# Mutating a nanobody against a Hahella DUF4864 protein

The target, a DUF4864 domain-containing protein from Hahella: MKLYHYCIWLSLTLAVPAVSAWGSEEEQIVERELIIDVIKTQIEAFRTDDVLTAFMQASPGVKRNLITAENFINMVRYHYTAVYRPQSVTYLEMEVAEPYRVQHLMIIGPEGYGWDAYFVMEQQSDGRWTIGGVHLVKRDDIPV

The starting binder, a nanobody (VHH): EVQLVESGGGLVQAGGSLRLSCVASGISFNRPFMAWYRQPPGNERDWVATIIGRPRDYADSVKGRFTVSRDNAKNTLYLQMNSLEPEDTATYYCWDQIGGIWGQGTLVTVSS

Predicted structure:
Amino acid sequence: MKLYHYCIWLSLTLAVPAVSAWGSEEEQIVERELIIDVIKTQIEAFRTDDVLTAFMQASPGVKRNLITAENFINMVRYHYTAVYRPQSVTYLEMEVAEPYRVQHLMIIGPEGYGWDAYFVMEQQSDGRWTIGGVHLVKRDDIPV
Amino acid sequence: EVQLVESGGGLVQAGGSLRLSCVASGISFNRPFMAWYRQPPGNERDWVATIIGRPRDYADSVKGRFTVSRDNAKNTLYLQMNSLEPEDTATYYCWDQIGGIWGQGTLVTVSS
């Protein structure tokens, strides 16, 4: 029985599983940070009324449906007030739904109500994450 | 090309139940953001229920009576409708947020 044969086997076993698990975990952490940066960029663009920057974070599908940045911002102002003018934003867990991601936020809206916000994220062929849709659920458990 | 086809509509007595189905074709059905809408005769299309990955959300008028679910192996979104009322009479539409796609609708009529 050759000593180098056991060492090679042991090294491959320990290195391969550990490297794969570590790389996968690190990739999800980096991915979530990229997704959060996209969402932060859009929310800050709303806050400063930078309509073009806010629109640029949206997916191609959202852009096709709304056609113009002005249609987009009007829809957001009317239907998504908590995202348009948040008092605070907390980034919660992210769900993997391959090839999509669902980033969960807790948002305190301008009237002091809490909202669960779910951002569905689409990755483009160039690696950028884009916002494909947002759904808001009003919370009753956190008043102002 | 993605298509959504609703089925399961029909005539039902008040207090009855129906299960609607929305079958997706032309895609791998792991679309995390889908919804049911309904359009009462002569009225605007109203939101009914949304599924977003694991979370579910419902319009106040249907909470406790309707349940949205899905079976990804069958490419199907479901709406279980219980304790139906005449006010639930509408054409029910399936919506895929990512694709921006409506189905053709299925008519539900609830009689007194």

The site lies mostly on the target's strands. It includes the nonpolar Val102 and Val120, the rings of Tyr100, Tyr118 and His135, the acidic Glu95 and Glu122, and backbone at Gly132 and Gly133. All three binder loops, CDR1, CDR2 and CDR3, reach this surface. Residues are numbered sequentially along each chain, without an antibody numbering scheme.

Every structure and outcome here is a computed prediction, and none comes from an experiment. Each mutant is compared with the parent sequence, meaning the best design so far. Mutations are always in the binder.

## R54Y

What happens when tyrosine replaces Arg54 in CDR2?

Prediction: Affinity falls. Arg54 lies against target Glu95, making both a backbone hydrogen bond and a salt bridge. Tyrosine keeps the packing and the backbone bond, but its neutral side chain cannot pair with the acid. The lost charge is the likely cost, and Arg54 stays.

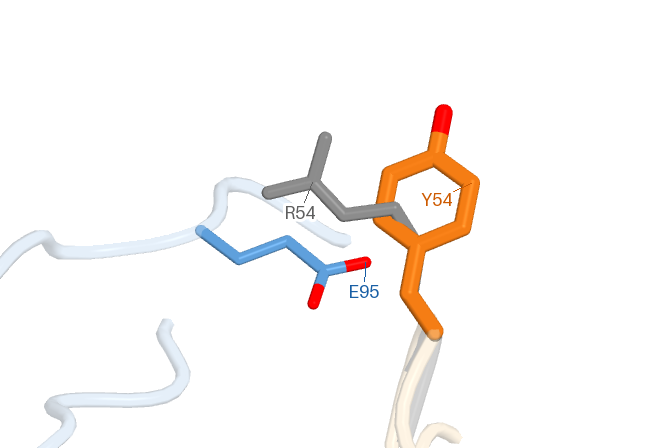
R54Y beside target Glu95, with the old side chain in gray, the new one in orange and the target in blue. In every panel, a dashed line is a polar contact in that particular model; a bond that most other predictions lack is treated as absent in the text.

## N30P and G100D

How does the binder fare with proline in CDR1 and aspartate in CDR3?

Prediction: The pair is expected to hurt. Binder Asn30 hydrogen-bonds to the backbone of target Glu98, which proline only grazes. Asp100 gains a hydrogen bond to target Asn65, but binder Asp57 and Gln97 lose packing on target His135 and Gly133, respectively. Neither mutation can be blamed alone, and the parent sequence stands.

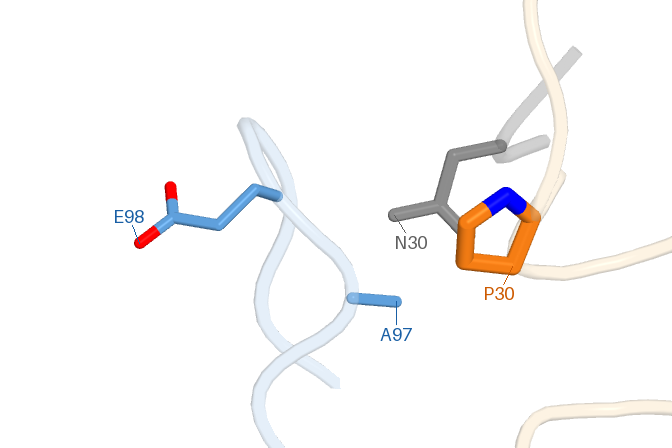
N30P near target Ala97 and Glu98.

## R31M and I98V

What follows from methionine at position 31 in CDR1 and valine at 98 in CDR3?

Prediction: Computed affinity drops. Arg31 rests on target Tyr100 and hydrogen-bonds to it, whereas methionine makes no lasting contact. Valine, a carbon shorter than isoleucine, still reaches target Tyr100 and Glu122 but loses Val120 and Gly132. Either loss could matter, and both mutations are discarded.

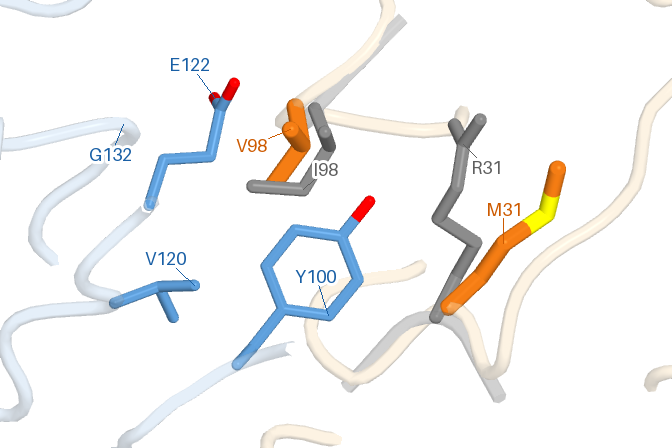
I98V and R31M with target Tyr100, Val120, Glu122 and Gly132.

## I52V, G53A and G100N

Do two small changes in CDR2 and an asparagine in CDR3 make a difference?

Prediction: Expected affinity is about the same. Like isoleucine, Val52 contacts target Val102, Tyr118 and His135, while Ala53 and Asn100 only brush the target. Binder Arg56 gains a salt bridge to target Glu95 as Arg54 loses its backbone bond there, and other packing is traded too. Gains and losses may cancel, and the parent sequence is unchanged.

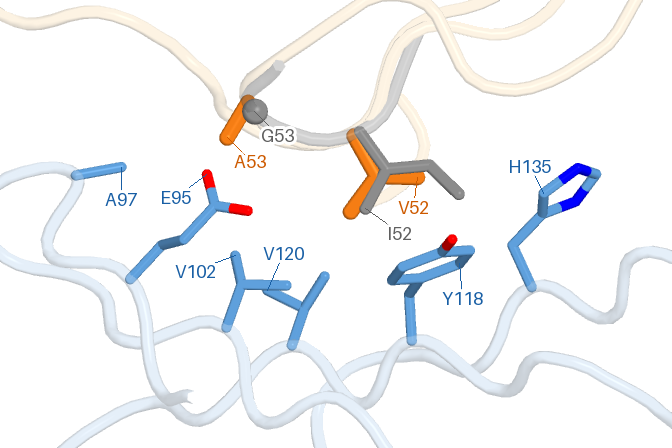
I52V and G53A among target Glu95, Ala97, Val102, Tyr118, Val120 and His135.

## Q97K and I98L

What if neighboring CDR3 residues become lysine and leucine?

Prediction: Modelled affinity declines. Gln97 hydrogen-bonds to the backbone of target Gly132 and lies against Gly133. Lysine gives up both for a faint touch on target Tyr80. Leu98 keeps most of isoleucine's contacts but misses target Glu122. The two effects cannot be separated, and neither mutation is kept.

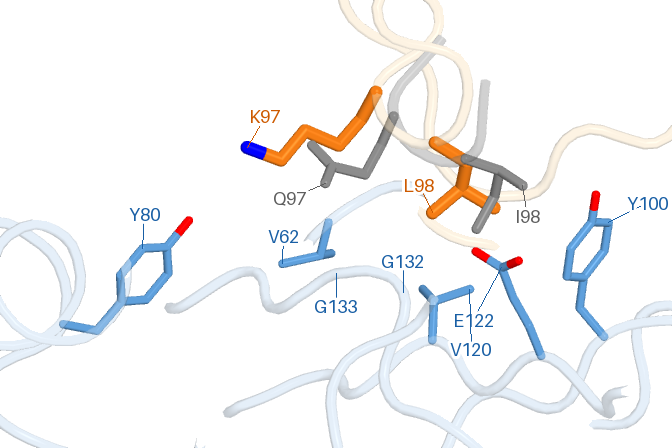
I98L and Q97K with target Val62, Tyr80, Tyr100, Val120, Glu122, Gly132 and Gly133.

## P32H

How does histidine do in place of Pro32 in CDR1?

Prediction: Affinity falls sharply. Proline nestles against target Ala97, Tyr100 and Val102, but the histidine mutant cannot be placed reliably on the target. A larger, polar ring may fit this nonpolar spot poorly, or the loop may need proline's rigidity. Pro32 remains.

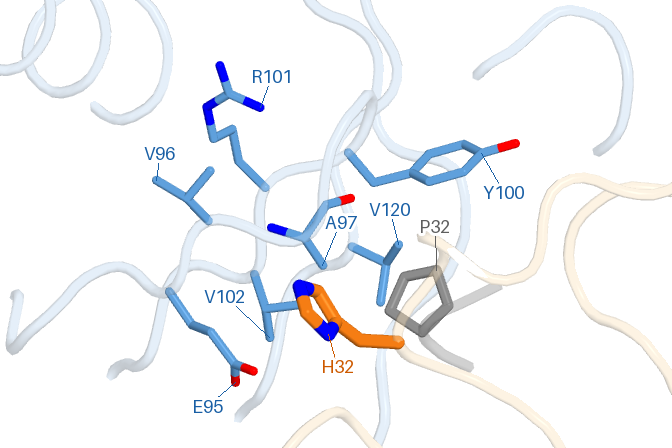
P32H laid onto the earlier design's pose, near target Glu95, Ala97, Tyr100, Val102 and Val120.

## I52V and G100D

What comes of pairing valine in CDR2 with aspartate in CDR3?

Prediction: Affinity rises. Val52 keeps target Tyr118 and His135 but loses Val102. Asp100, like the glycine before it, only skims target Asn65, and binder Gln97 loses its hold on target Gly132 and Gly133. These contacts do not explain the gain. Both mutations enter the parent sequence.

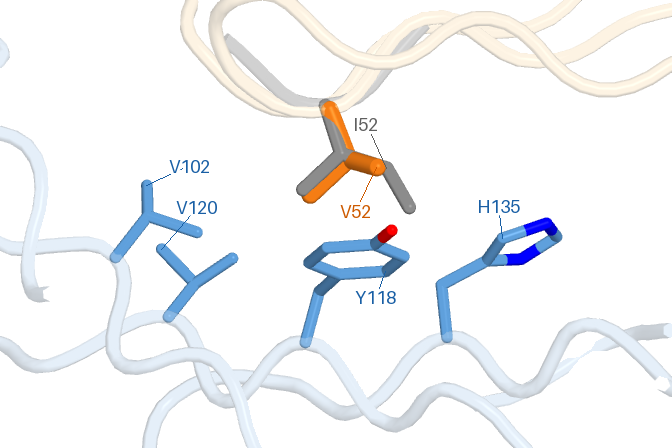
I52V with target Val102, Tyr118, Val120 and His135.

## P32T, T50S and W95M

What is the effect of one mutation in each CDR?

Prediction: The combination is expected to hurt badly, and no dependable binding arrangement emerges. In the parent sequence, Pro32 meets target Tyr100 and Thr50 meets target His135. Binder Trp95 has no stable target contact, though it may support the nanobody's own structure. Any of the three could be responsible, and all are dropped.

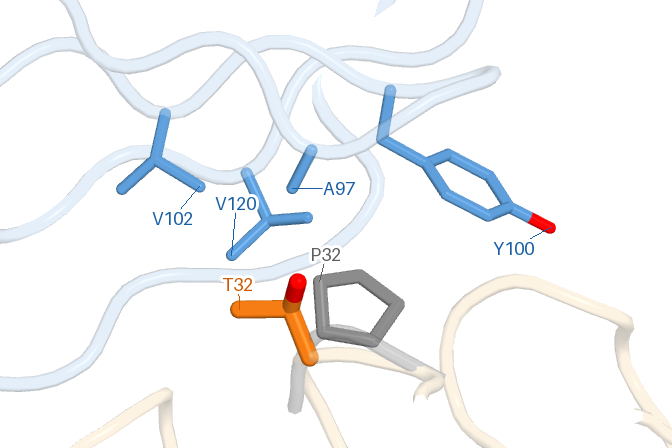
P32T with target Ala97, Tyr100, Val102 and Val120.

## S28T, P55V and I98L

How do threonine in CDR1, valine in CDR2 and leucine in CDR3 fare together?

Prediction: They are expected to help. Position 28 stays clear of the target, Val55 takes over proline's place on target Tyr118, and Leu98 matches isoleucine's contacts with target Tyr100, Val120, Glu122 and Gly132. With the partners unchanged, a subtler improvement in fit is possible, but no single mutation earns the credit. All three are carried forward.

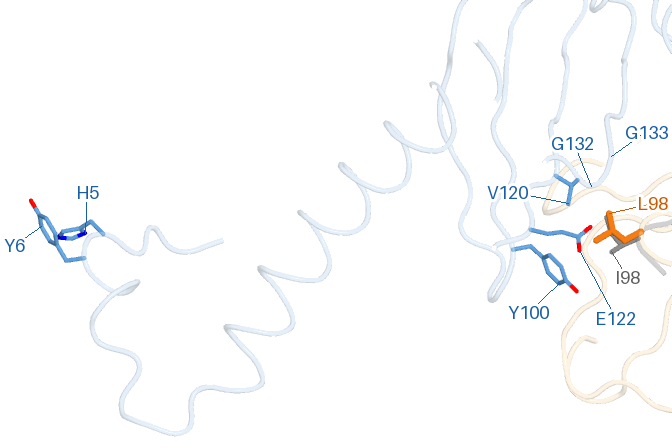
I98L with target His5, Tyr6, Tyr100, Val120, Glu122, Gly132 and Gly133.

## F33L

What happens when leucine replaces the aromatic Phe33 in CDR1?

Prediction: Computed affinity hardly moves. Phenylalanine spans target Val120, Gly133, Val134 and His135, while leucine covers only the first two. Binder Trp47 now meets target His135, and Gln97 hydrogen-bonds to the backbone of target Val134, perhaps compensating. The ring seems dispensable here, but the parent sequence keeps Phe33.

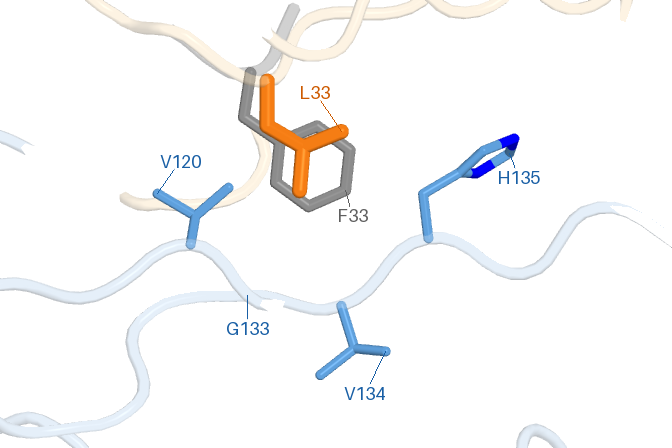
F33L against target Val120, Gly133, Val134 and His135.

## N30Q and G53P

What do glutamine at position 30 in CDR1 and proline at 53 in CDR2 bring?

Prediction: Modelled affinity drops steeply. Position 30 is only lightly engaged before and after. Pro53 gains packing on target Val102, but binder Val52 loses target His135 and Arg54 loses its backbone bond to target Glu95. Replacing flexible glycine with proline may strain CDR2, though that mutation is not tested alone. Neither is retained.

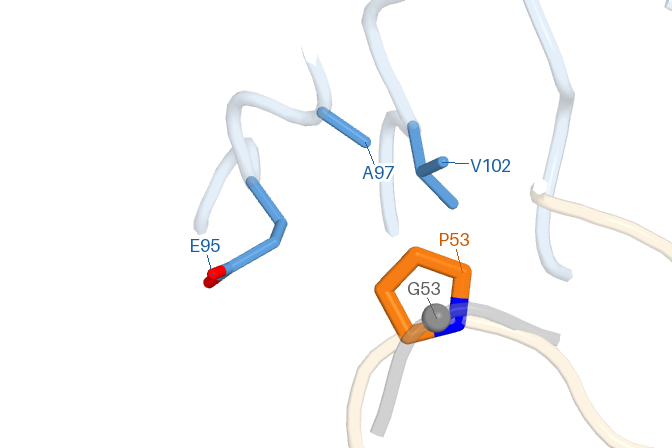
G53P near target Glu95, Ala97 and Val102, with the old binder laid onto the new pose.

## F29W, N30L and P32T

How does the binder respond to three changes within CDR1?

Prediction: The set is expected to hurt. Trp29 settles on target Pro99, which phenylalanine only grazes, while Leu30 loses asparagine's light contacts. Thr32 still meets target Tyr100, so threonine here does not always unseat the binder. Farther away, binder Leu98 loses target Glu122. The cause is unclear, and the parent sequence stands.

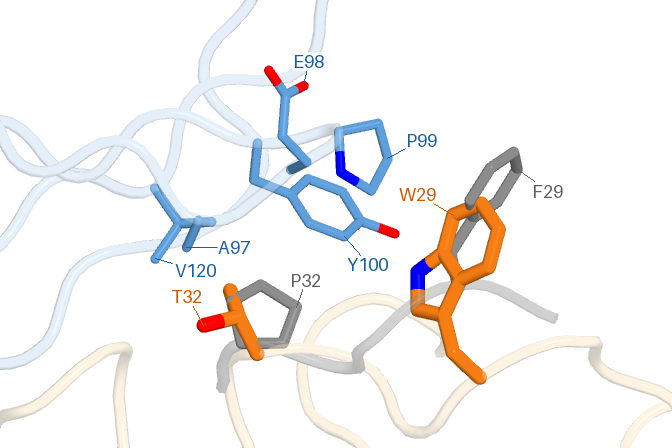
P32T and F29W with target Ala97, Glu98, Pro99, Tyr100 and Val120.

## N30D, F33L and V52G

What if CDR1 takes aspartate and leucine while CDR2 takes glycine?

Prediction: Affinity falls by a large margin. Asp30 and Gly52 make no lasting contact, and the binder shifts, moving Leu33 to target Tyr118 and His135. New hydrogen bonds form, but those from binder Arg31 to target Tyr100 and from Asp57 to target His135 disappear. Since F33L alone is neutral, suspicion falls on the missing side chain at 52, on Asp30 near acidic target Glu98, or on the combination. All are discarded.

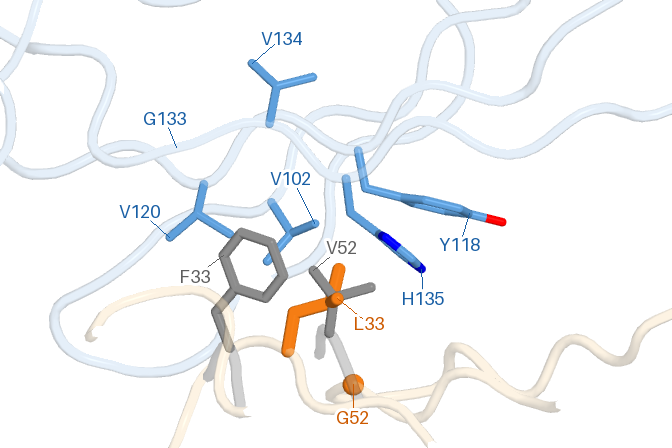
F33L and V52G with target Val102, Tyr118, Val120, Gly133, Val134 and His135.

## F33W and T50S

What results from a larger ring in CDR1 and a smaller side chain in CDR2?

Prediction: Expected affinity is far lower. Trp33 touches the same target residues as phenylalanine, but Ser50, lacking threonine's methyl group, loses target His135. Both mutants carrying T50S do very poorly, which suggests that the methyl matters, although crowding by tryptophan could contribute here. Phe33 and Thr50 stay.

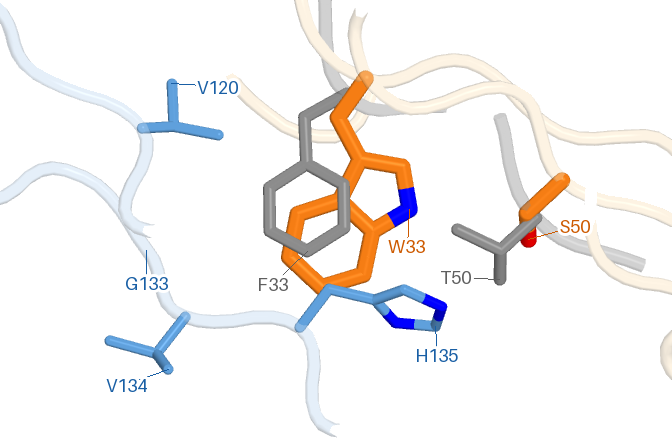
F33W and T50S with target Val120, Gly133, Val134 and His135.

## N30P

What does proline at position 30 in CDR1 do on its own?

Prediction: Modelled affinity rises. In this parent sequence, Asn30 only brushes target Glu98 and Tyr100, so its replacement costs no hydrogen bond, unlike in the earlier mutant with G100D. Proline itself scarcely touches the target. Binder Val52 trades target Tyr118 for Val102, and Gln97 regains its bond to the backbone of target Gly132. Proline may help indirectly by stiffening the loop, and it is kept.

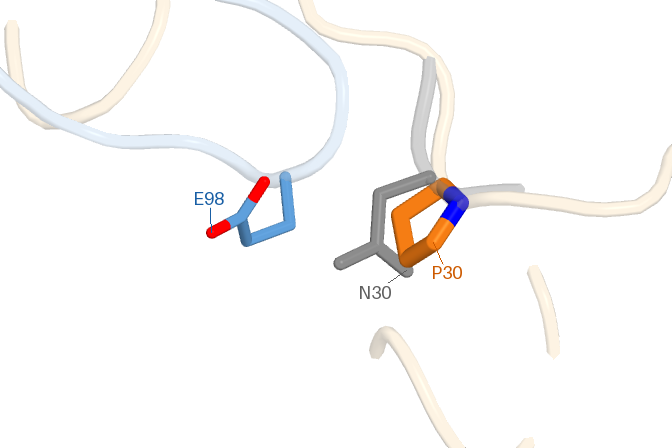
N30P beside target Glu98.

## F29Y, G53V and Q97K

How do tyrosine in CDR1, valine in CDR2 and lysine in CDR3 work together?

Prediction: Affinity is essentially unchanged. Tyr29 rests on target Pro99 as phenylalanine does, and Lys97 hydrogen-bonds to target Tyr80 in place of glutamine's bond to Gly132. Val53 adds packing on target Glu95 and Ala97, but binder Arg54 loses its backbone bond, as in every mutant that replaces Gly53. The exchanges seem to balance, and the parent sequence stays.

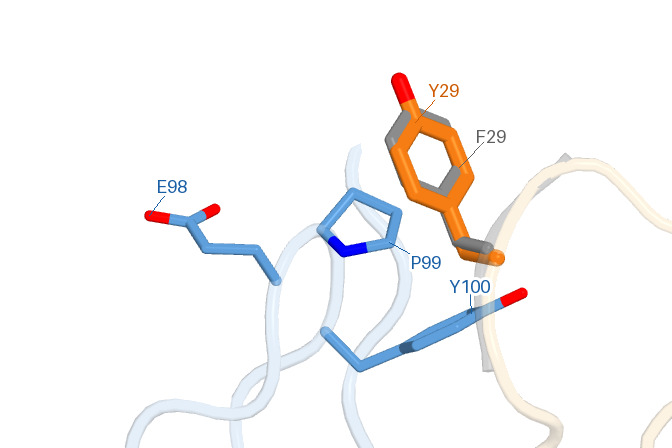
F29Y with target Glu98, Pro99 and Tyr100.

## The resulting design

The best design carries S28T, N30P, I52V, P55V, I98L and G100D. Its predicted affinity is far above that of the start, and its interface is modelled with confidence.

Its sequence: EVQLVESGGGLVQAGGSLRLSCVASGITFPRPFMAWYRQPPGNERDWVATIVGRVRDYADSVKGRFTVSRDNAKNTLYLQMNSLEPEDTATYYCWDQLGDIWGQGTLVTVSS

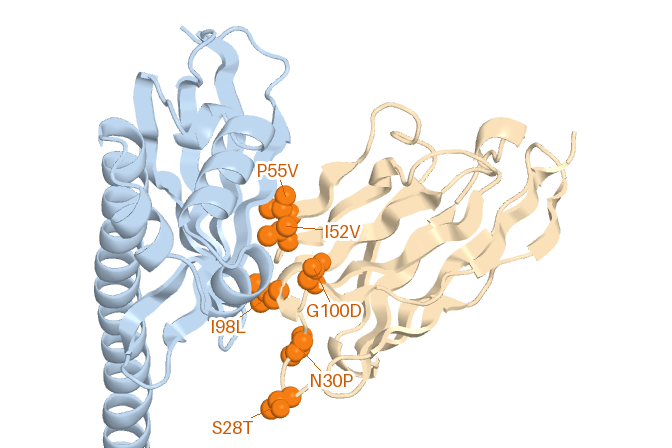
The final complex, with the target in pale blue, the binder in pale orange and the side chains that differ from the start as orange spheres.

## What this target wants

The predictions favor moderately sized nonpolar side chains across the target's strands. Binder Pro32 sits on target Tyr100 and Val120, and Phe33 covers Val120 and Gly133 through His135, with leucine tolerated in its place. Binder Thr50 and Val52 meet target His135, Val55 meets target Tyr118, and Leu98 spans target Tyr100, Val120, Glu122 and Gly132.

Around this core, they favor a positive charge at binder position 54 facing target Glu95, and hydrogen bonds from binder Arg31 to target Tyr100 and from Asp57 to target His135. Binder Gln97 appears more negotiable. Pro30 is favored in this background, and Asp100, beside target Asn65, arrives only in combination.

The clearest changes to avoid are histidine at binder position 32 and tyrosine at 54. Serine at 50, glycine at 52 and proline at 53 are also suspect, though seen only with other mutations. Added contacts alone do not ensure higher predicted affinity, and a mutation's value may depend on the sequence around it.